Side-chain edits in a nanobody modelled against a ChrR-like cupin domain

The target is a ChrR-like cupin domain-containing protein from Myxococcia, and the sequence may represent one domain of it. The site comprises loops near its N-terminus together with several strands and their neighbouring loops. The binder is a 121-residue nanobody, numbered sequentially rather than by an antibody scheme.

Target sequence: MATYTSDKSYTAQTEDMPWACAPTAGISFKSLRFDPLTGAGAVLIHMTPNSVYPRHIAHGGMDLLVVDGSVTYIGSLVGRGGFIHVPPGTEHEPTSASGCVLYATFAGKVENLHNLWSPRAPAAG

Starting binder sequence: QVQLQESGGGLVQAGGSLRLSCAASGRTSGIEAMGWFRQAPGTEREFVAAIDWRFEVTYYADSVKGRFTISIDKAKNTVYLQMNSLKPEDTAVYYCAALGQEWVFSRKWYWGQGTQVTVSS

The two are predicted to dock like this:
């Protein structure tokens, strides 16, 4: 396995970063860290009121912290400052009636279980 | 869709230096990192160096650390690889790579066509 070494730590003021729109209406995000070898990373997620994050599997698990607003996870309403641990391999489909901002860190690839991943195929040769 | 154009490869004697360039075009707004991989005949493609686009954090394979320097020019969407103290074992096709957003949790590598670097003894 090839290894590599980061040569510095870094900081970011996330309020200065632009939100990127996800393919799903009502979902946007900010990428804070992504390891291309493992698929691990960290993101901020913004969900608009009454939005649903489509069902997905976190193969390396996921930890979530509610930064603002609230999210419903497996019937539990989790508000600002609330923490959610998602074990590896768990399917989940969080929803947010009020809207929210979530911090998420994941230790491996995250697989979308809906056909949200259908960008146009690369141009046929 | 991201297109990558490499330049700067060639033949150089051991101990010499070479600078590779790679310019990105197309949908570049989603690029999170750019870097270089290399492949010698009969081997797997191996990571050489990468730089995070927003934070400019650099990453190097152990085999090139201290000899190679990666840098970017964000205004030109261009990444550079300065290769010093070249050795015959650095001989390979060097591929520019860009890591682009695909959706919230996943990314996709885009690849250039490669540029040959040959280090003679």

All structures and binding effects described here are predicted, not measured. Each step edits the binder and is compared with the baseline, the best design up to that point.

Step 1 changes arginine 54 to tyrosine in CDR2 and arginine 107 to leucine in CDR3. The variant behaves as a compromised binder in prediction. In the baseline, Arg54 lies against target Met17, while Arg107 rests on target Phe34 and hydrogen-bonds to target Ser31. Leucine cannot supply that bond, but the variant has no reliable pose and neither edit can be singled out.

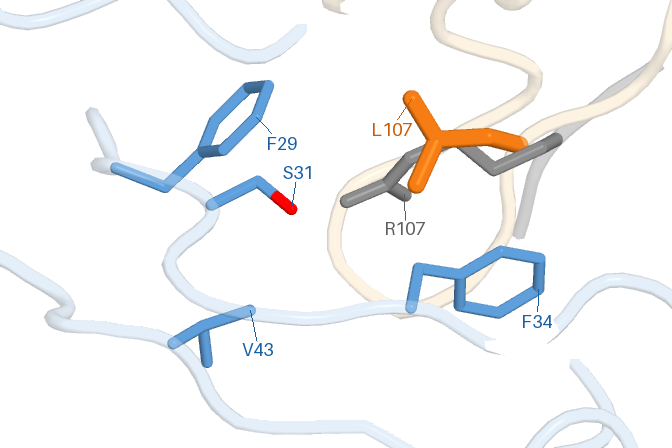
Arginine 107 to leucine near target Phe29, Ser31 and Phe34, with the old side chain gray, the new one orange and target residues blue. Only one of the repeated predictions is pictured each time, with dashes for its possible hydrogen bonds; the text goes by what most predictions agree on, which may be fewer bonds.

Step 2 changes glutamate 32 to valine in CDR1, phenylalanine 55 to leucine in CDR2 and leucine 99 to tyrosine in CDR3. The predicted outcome is a loss of affinity. The original residues respectively hydrogen-bond to target Ser31, cover target Tyr10 and Ala12, and touch target Phe34 and Pro36. The variant cannot be placed with confidence, so which of these matters is unresolved.

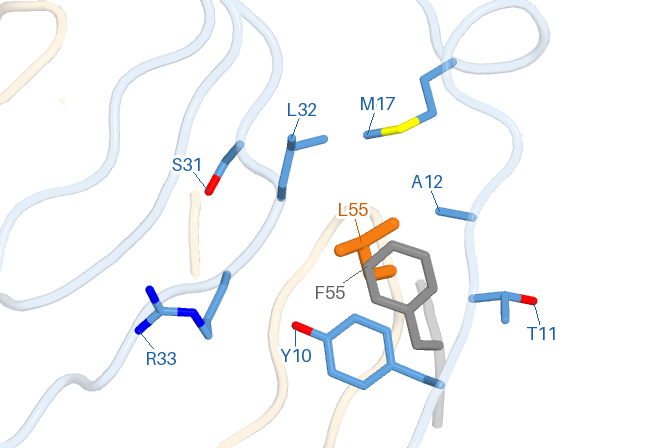
Phenylalanine 55 to leucine, with target Tyr10, Ala12, Met17 and Leu32.

Were the binder to take on aspartate 52 to leucine in CDR2 and serine 106 to aspartate in CDR3, as in step 3, the expected result would be improved binding. Neither original residue has a steady contact. Leu52 now meets target Pro36, and Asp106 grazes target Val110 and Asn112. Binder Phe55 also reaches target Met17 and Leu32, and Glu32 reaches target Phe34, although Phe105 loses target Ile45. Replacing a charge with hydrocarbon beside a proline plausibly helps, but neither edit is tested alone. Both enter the baseline.

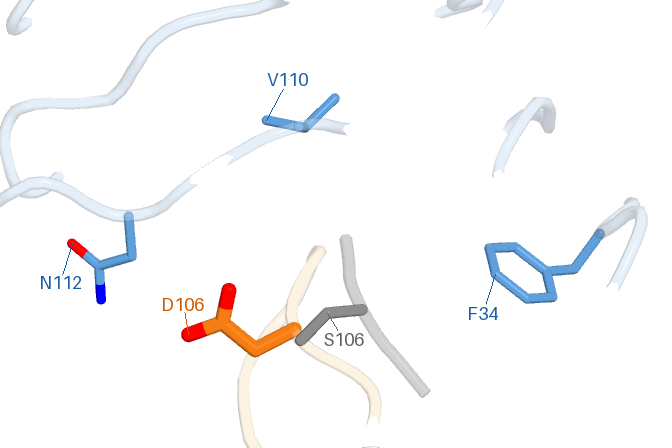
Serine 106 to aspartate, with target Phe34, Val110 and Asn112.

Step 4, alanine 50 to serine in CDR2 with phenylalanine 105 to leucine in CDR3, gives a severely compromised binder in prediction. Ala50 only brushes target Pro36, whereas Phe105 sits among target Val43, Tyr53, Met62, Phe106 and Val110. A smaller leucine may underfill this hydrophobic pocket, though the paired edits and the lack of a dependable pose leave that uncertain.

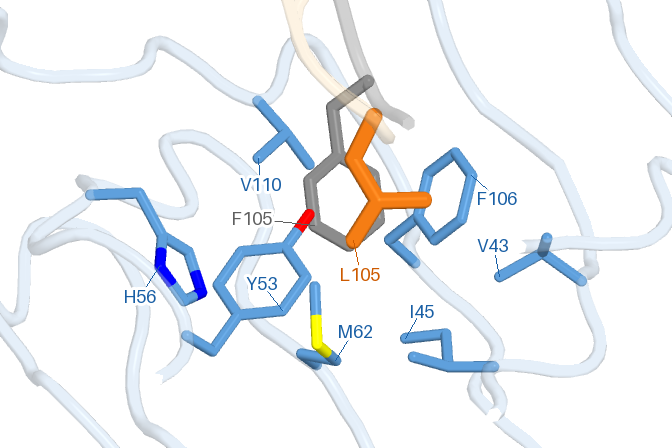
Phenylalanine 105 to leucine, with target Val43, Tyr53, Met62, Phe106 and Val110.

Step 5 changes tryptophan 103 to glycine in CDR3. The predicted outcome is a large gain of affinity. The indole lies against target Pro23, Thr24, Pro54 and Asn112, whereas glycine only skims target Pro23 and Phe29. Contacts alone do not explain the gain. Removing bulk, or freeing the backbone, may let the loop seat its neighbouring residues with less strain. Gly103 joins the baseline.

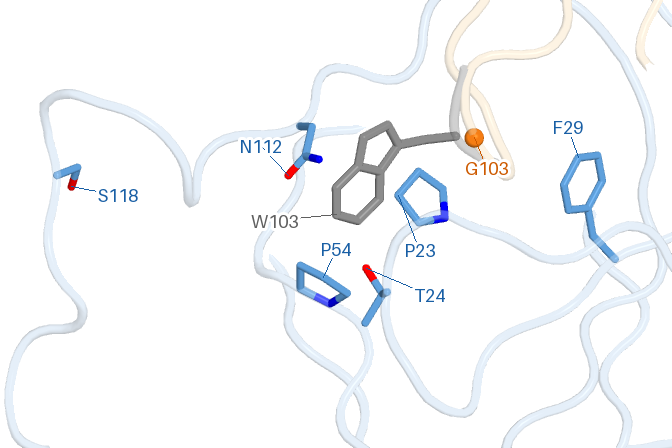
Tryptophan 103 to glycine, with target Pro23, Thr24, Phe29, Pro54 and Asn112.

With arginine 107 to phenylalanine, in step 6, the expected result is a large loss of binding. Both side chains lie against target Phe34, but binder Glu32 loses its own contact with that ring. One interpretation is that arginine helps to position the glutamate and offset its charge, which a neutral ring cannot do.

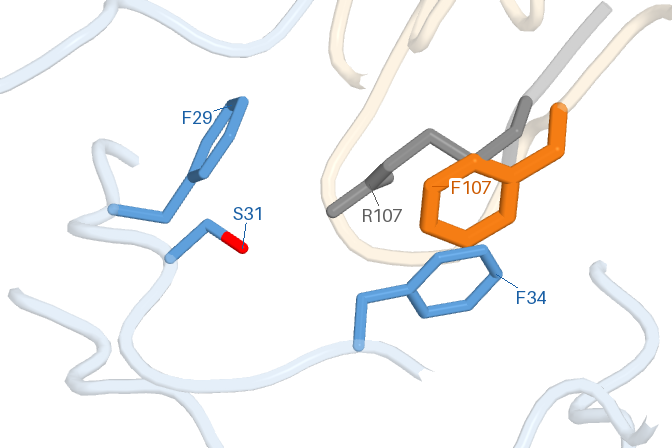
Arginine 107 to phenylalanine, with target Phe29, Ser31 and Phe34.

Step 7 combines aspartate 106 to alanine with arginine 107 to tryptophan, and the variant is modelled as a much weaker binder. Ala106 retains only a glancing contact with target Asn112. Trp107 keeps target Phe34 and adds target Phe106, yet binder Glu32 loses both target Phe34 and its hydrogen bond to target Ser31. This again suggests that Glu32 depends on Arg107, although the alanine may contribute.

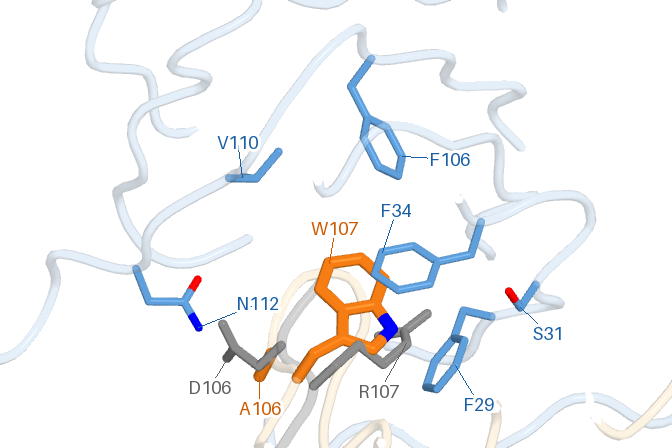
Arginine 107 to tryptophan and aspartate 106 to alanine, with target Ser31, Phe34, Phe106 and Asn112.

Step 8 changes valine 104 to isoleucine and tryptophan 109 to tyrosine, both in CDR3. The predicted outcome is a large loss of affinity. Ile104 keeps target Phe29, Ile45 and Tyr53 and adds target Val43, while the shorter Tyr109 gives up the tryptophan's contact with target Pro36. Either crowding by isoleucine or the lost ring-on-proline packing could be responsible.

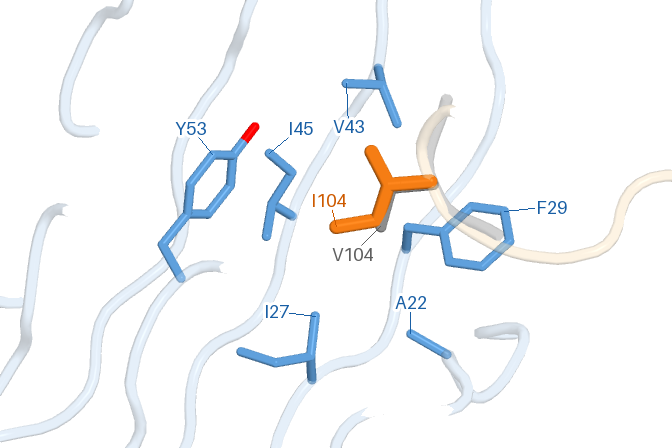
Valine 104 to isoleucine, with target Phe29, Val43, Ile45 and Tyr53.

Were the binder to take on glutamate 32 to valine, arginine 54 to valine and glycine 103 to leucine, as in step 9, predicted binding would fall sharply. Val32 cannot hydrogen-bond to target Ser31, and Val54 no longer reaches target Met17. Leu103 meets target Asn112, restoring bulk where its removal has helped. Binder Tyr59 and Val104 gain hydrogen bonds, but Leu99 loses target Pro36. Any of the edits could account for the decline.

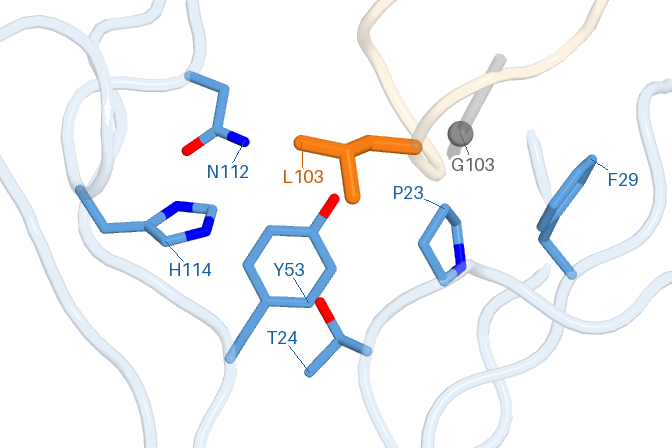
Glycine 103 to leucine, with target Pro23, Phe29, Tyr53 and Asn112.

Step 10, glutamate 32 to phenylalanine, gives a heavily compromised binder in prediction. The ring trades the hydrogen bond to target Ser31 for packing along target Ser31, Arg33 and Phe34. The pose shifts: binder Phe47 and Tyr59 leave target Tyr4, and Asp62 loses a backbone hydrogen bond with target Thr3. New contacts around target Pro36 and Ala20 apparently do not repay this looser hold on the target's N-terminal segment.

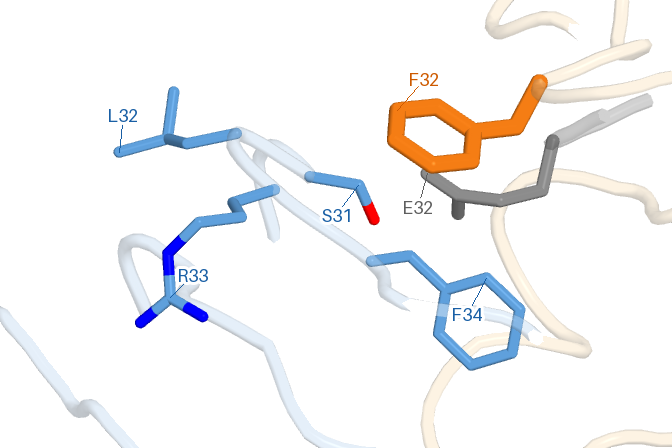
Glutamate 32 to phenylalanine, with target Ser31, Leu32, Arg33 and Phe34.

Step 11 changes arginine 107 to histidine. The predicted outcome is a loss of affinity. Contact with target Phe34 persists, so the contacts offer no explanation. A shorter, mostly neutral histidine may be a poorer partner than arginine for binder Glu32.

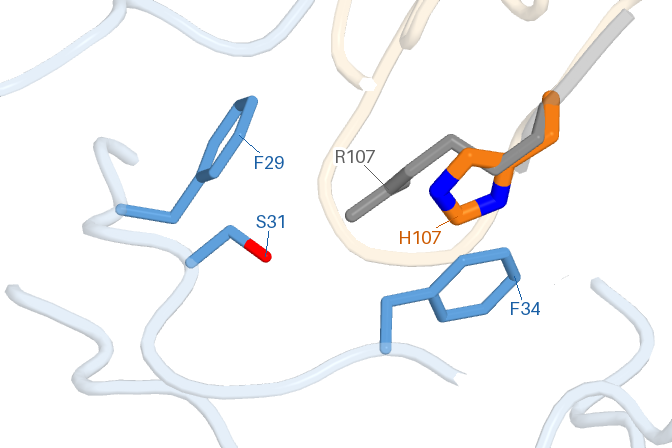
Arginine 107 to histidine, with target Phe29, Ser31 and Phe34.

With phenylalanine 55 to histidine, in step 12, the expected result is a large loss of binding. Phenylalanine spans target Tyr10, Ala12, Met17 and Leu32, whereas histidine retains only Tyr10. The smaller, polar ring appears poorly suited to this greasy patch.

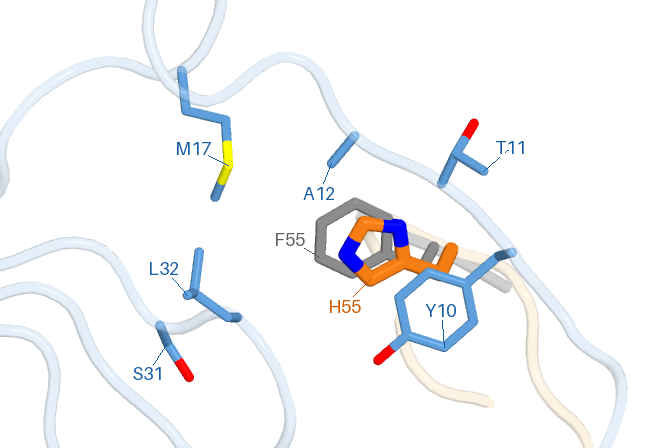
Phenylalanine 55 to histidine, with target Tyr10, Ala12, Met17 and Leu32.

Step 13 pairs leucine 99 to tyrosine with glutamate 102 to phenylalanine in CDR3, and the variant is modelled as a far poorer binder. In the baseline, Leu99 fits against target Phe34 and Pro36, and Glu102 grazes target Pro23. No reliable pose emerges, as in step 2, which also contains Tyr99. Tyrosine may be too large here, but it is never tested alone.

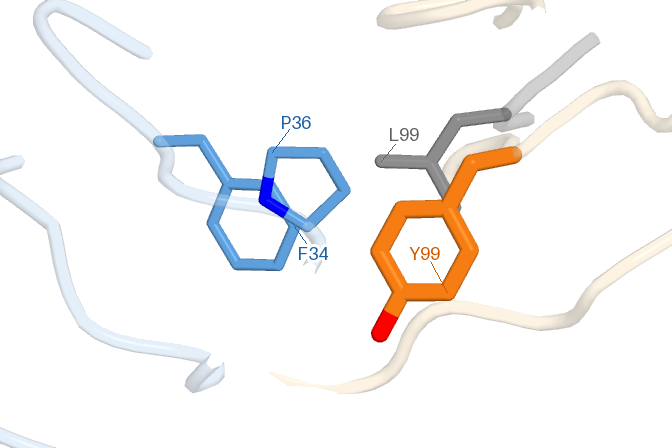
Leucine 99 to tyrosine, with target Phe34 and Pro36.

Step 14 changes tyrosine 59 to lysine in CDR2, valine 104 to phenylalanine and phenylalanine 105 to leucine. The predicted outcome is a large loss of affinity. Baseline Tyr59 contacts target Tyr4, Ser6 and Pro36, while Val104 and Phe105 occupy the hydrophobic pocket around target Tyr53. Reversing their small-then-large order may spoil the fit, but the pose is too uncertain to tell.

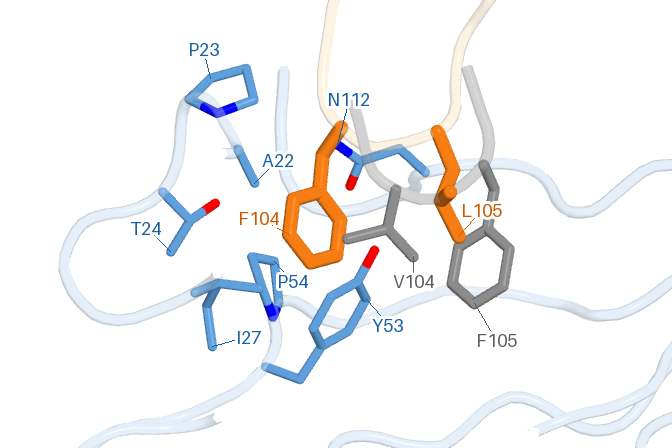
Valine 104 to phenylalanine and phenylalanine 105 to leucine, laid onto the earlier design's pose, with target Pro23, Ile27, Tyr53 and Asn112.

Were the binder to take on glutamate 32 to lysine, as in step 15, expected binding would drop steeply. Lysine keeps neither the hydrogen bond to target Ser31 nor the contact with target Phe34, and binder Phe55 loses target Leu32. Hydrogen bonds gained by binder Tyr59 and Lys65 do not compensate. A positive charge may be unwelcome near target Arg33 and binder Arg107.

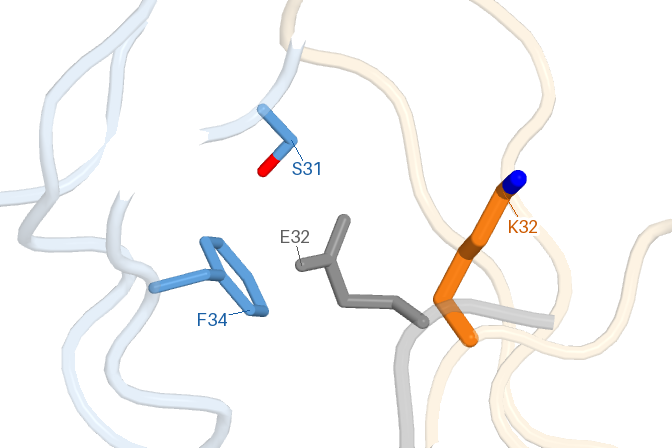
Glutamate 32 to lysine, with target Ser31 and Phe34.

Step 16, glutamine 101 to leucine in CDR3 with phenylalanine 105 to isoleucine, gives a badly compromised binder in prediction. Leu101 preserves the contact with target Phe29. Ile105 keeps target Tyr53 and Val110 but loses target Met62 and Phe106. An underfilled pocket is the likelier cause, consistent with the Leu105 variants, though the edit is not isolated.

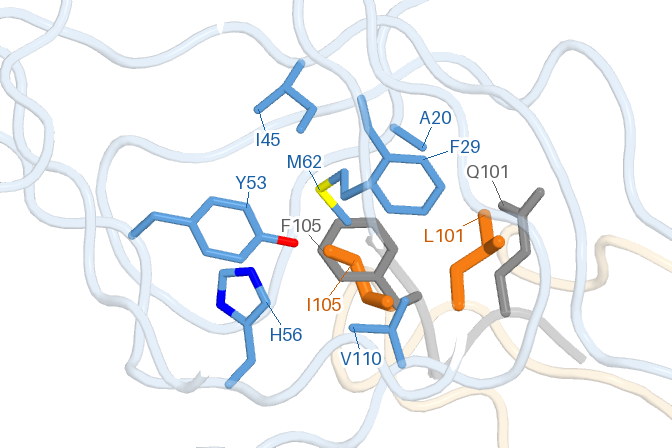
Phenylalanine 105 to isoleucine and glutamine 101 to leucine, with target Phe29, Tyr53, Met62 and Val110.

Step 17 changes glutamate 32 to phenylalanine, alanine 33 to threonine in CDR1 and arginine 107 to phenylalanine. The predicted outcome is a gain of affinity. Phe32 lies along target Ser31 through Phe34, and Phe107 keeps target Phe34. Thr33 touches and hydrogen-bonds to target Tyr4, where alanine has no steady contact. The pose shifts, bringing binder Phe37, Phe47 and Ala50 against target Met1, Thr3 and Tyr4, while Tyr59 leaves target Pro36 and Asp62 loses its backbone bond to target Thr3.

Each phenylalanine edit alone is strongly unfavourable on this same baseline. Replacing both charges together may avoid stranding either, and threonine may secure the target's N-terminal segment, but these explanations cannot be separated. All three edits are kept.

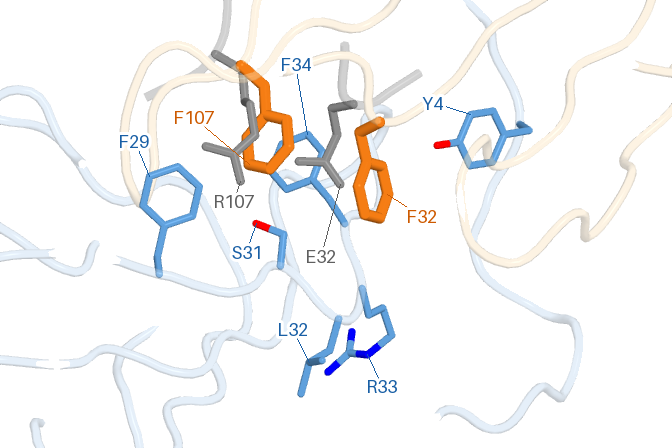
Glutamate 32 to phenylalanine and arginine 107 to phenylalanine, with target Tyr4, Ser31, Arg33 and Phe34.

The best design overall is that of step 17, carrying Phe32, Thr33, Leu52, Gly103, Asp106 and Phe107. It is predicted to bind far better than the start, with a confidently modelled interface in which Asp106 hydrogen-bonds to target Asn112 and Leu52 now meets target Tyr4 and Tyr10.

Final binder sequence: QVQLQESGGGLVQAGGSLRLSCAASGRTSGIFTMGWFRQAPGTEREFVAAILWRFEVTYYADSVKGRFTISIDKAKNTVYLQMNSLKPEDTAVYYCAALGQEGVFDFKWYWGQGTQVTVSS

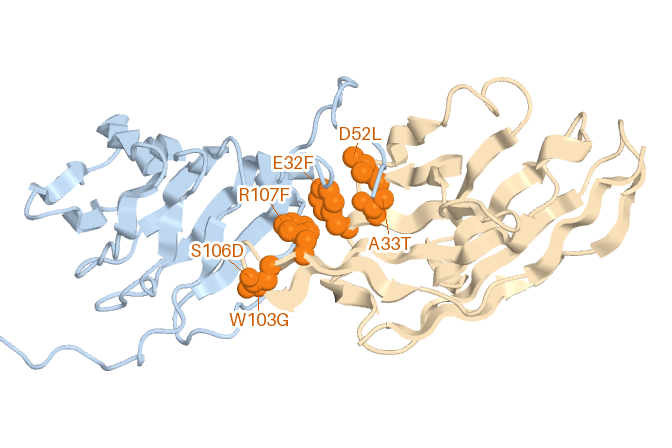
The whole final complex, with the target pale blue, the binder pale orange and side chains that differ from the start as orange spheres.

For this target, the predictions favor a binder with glycine at 103, followed by a compact valine at 104 and a full phenylalanine ring at 105 in the hydrophobic pocket around target Tyr53. They favor phenylalanine at 55 over the target's Tyr10 and Met17 patch, and support retaining Leu99 and Trp109 against target Pro36. Leucine at 52 and aspartate at 106 are favored as a pair. Beside target Ser31 and Phe34, binder positions 32 and 107 are best treated together: glutamate with arginine or, better, two phenylalanines accompanied by threonine at 33 to engage target Tyr4.

The predictions argue against changing only one member of that charged pair, bulk at 103, or a polar ring at 55. With less certainty, since these edits are never isolated, they also discourage smaller aliphatic residues at 105 and larger residues at 99 or 104. Throughout, shape and compatibility with neighbouring side chains appear to matter more than added contact.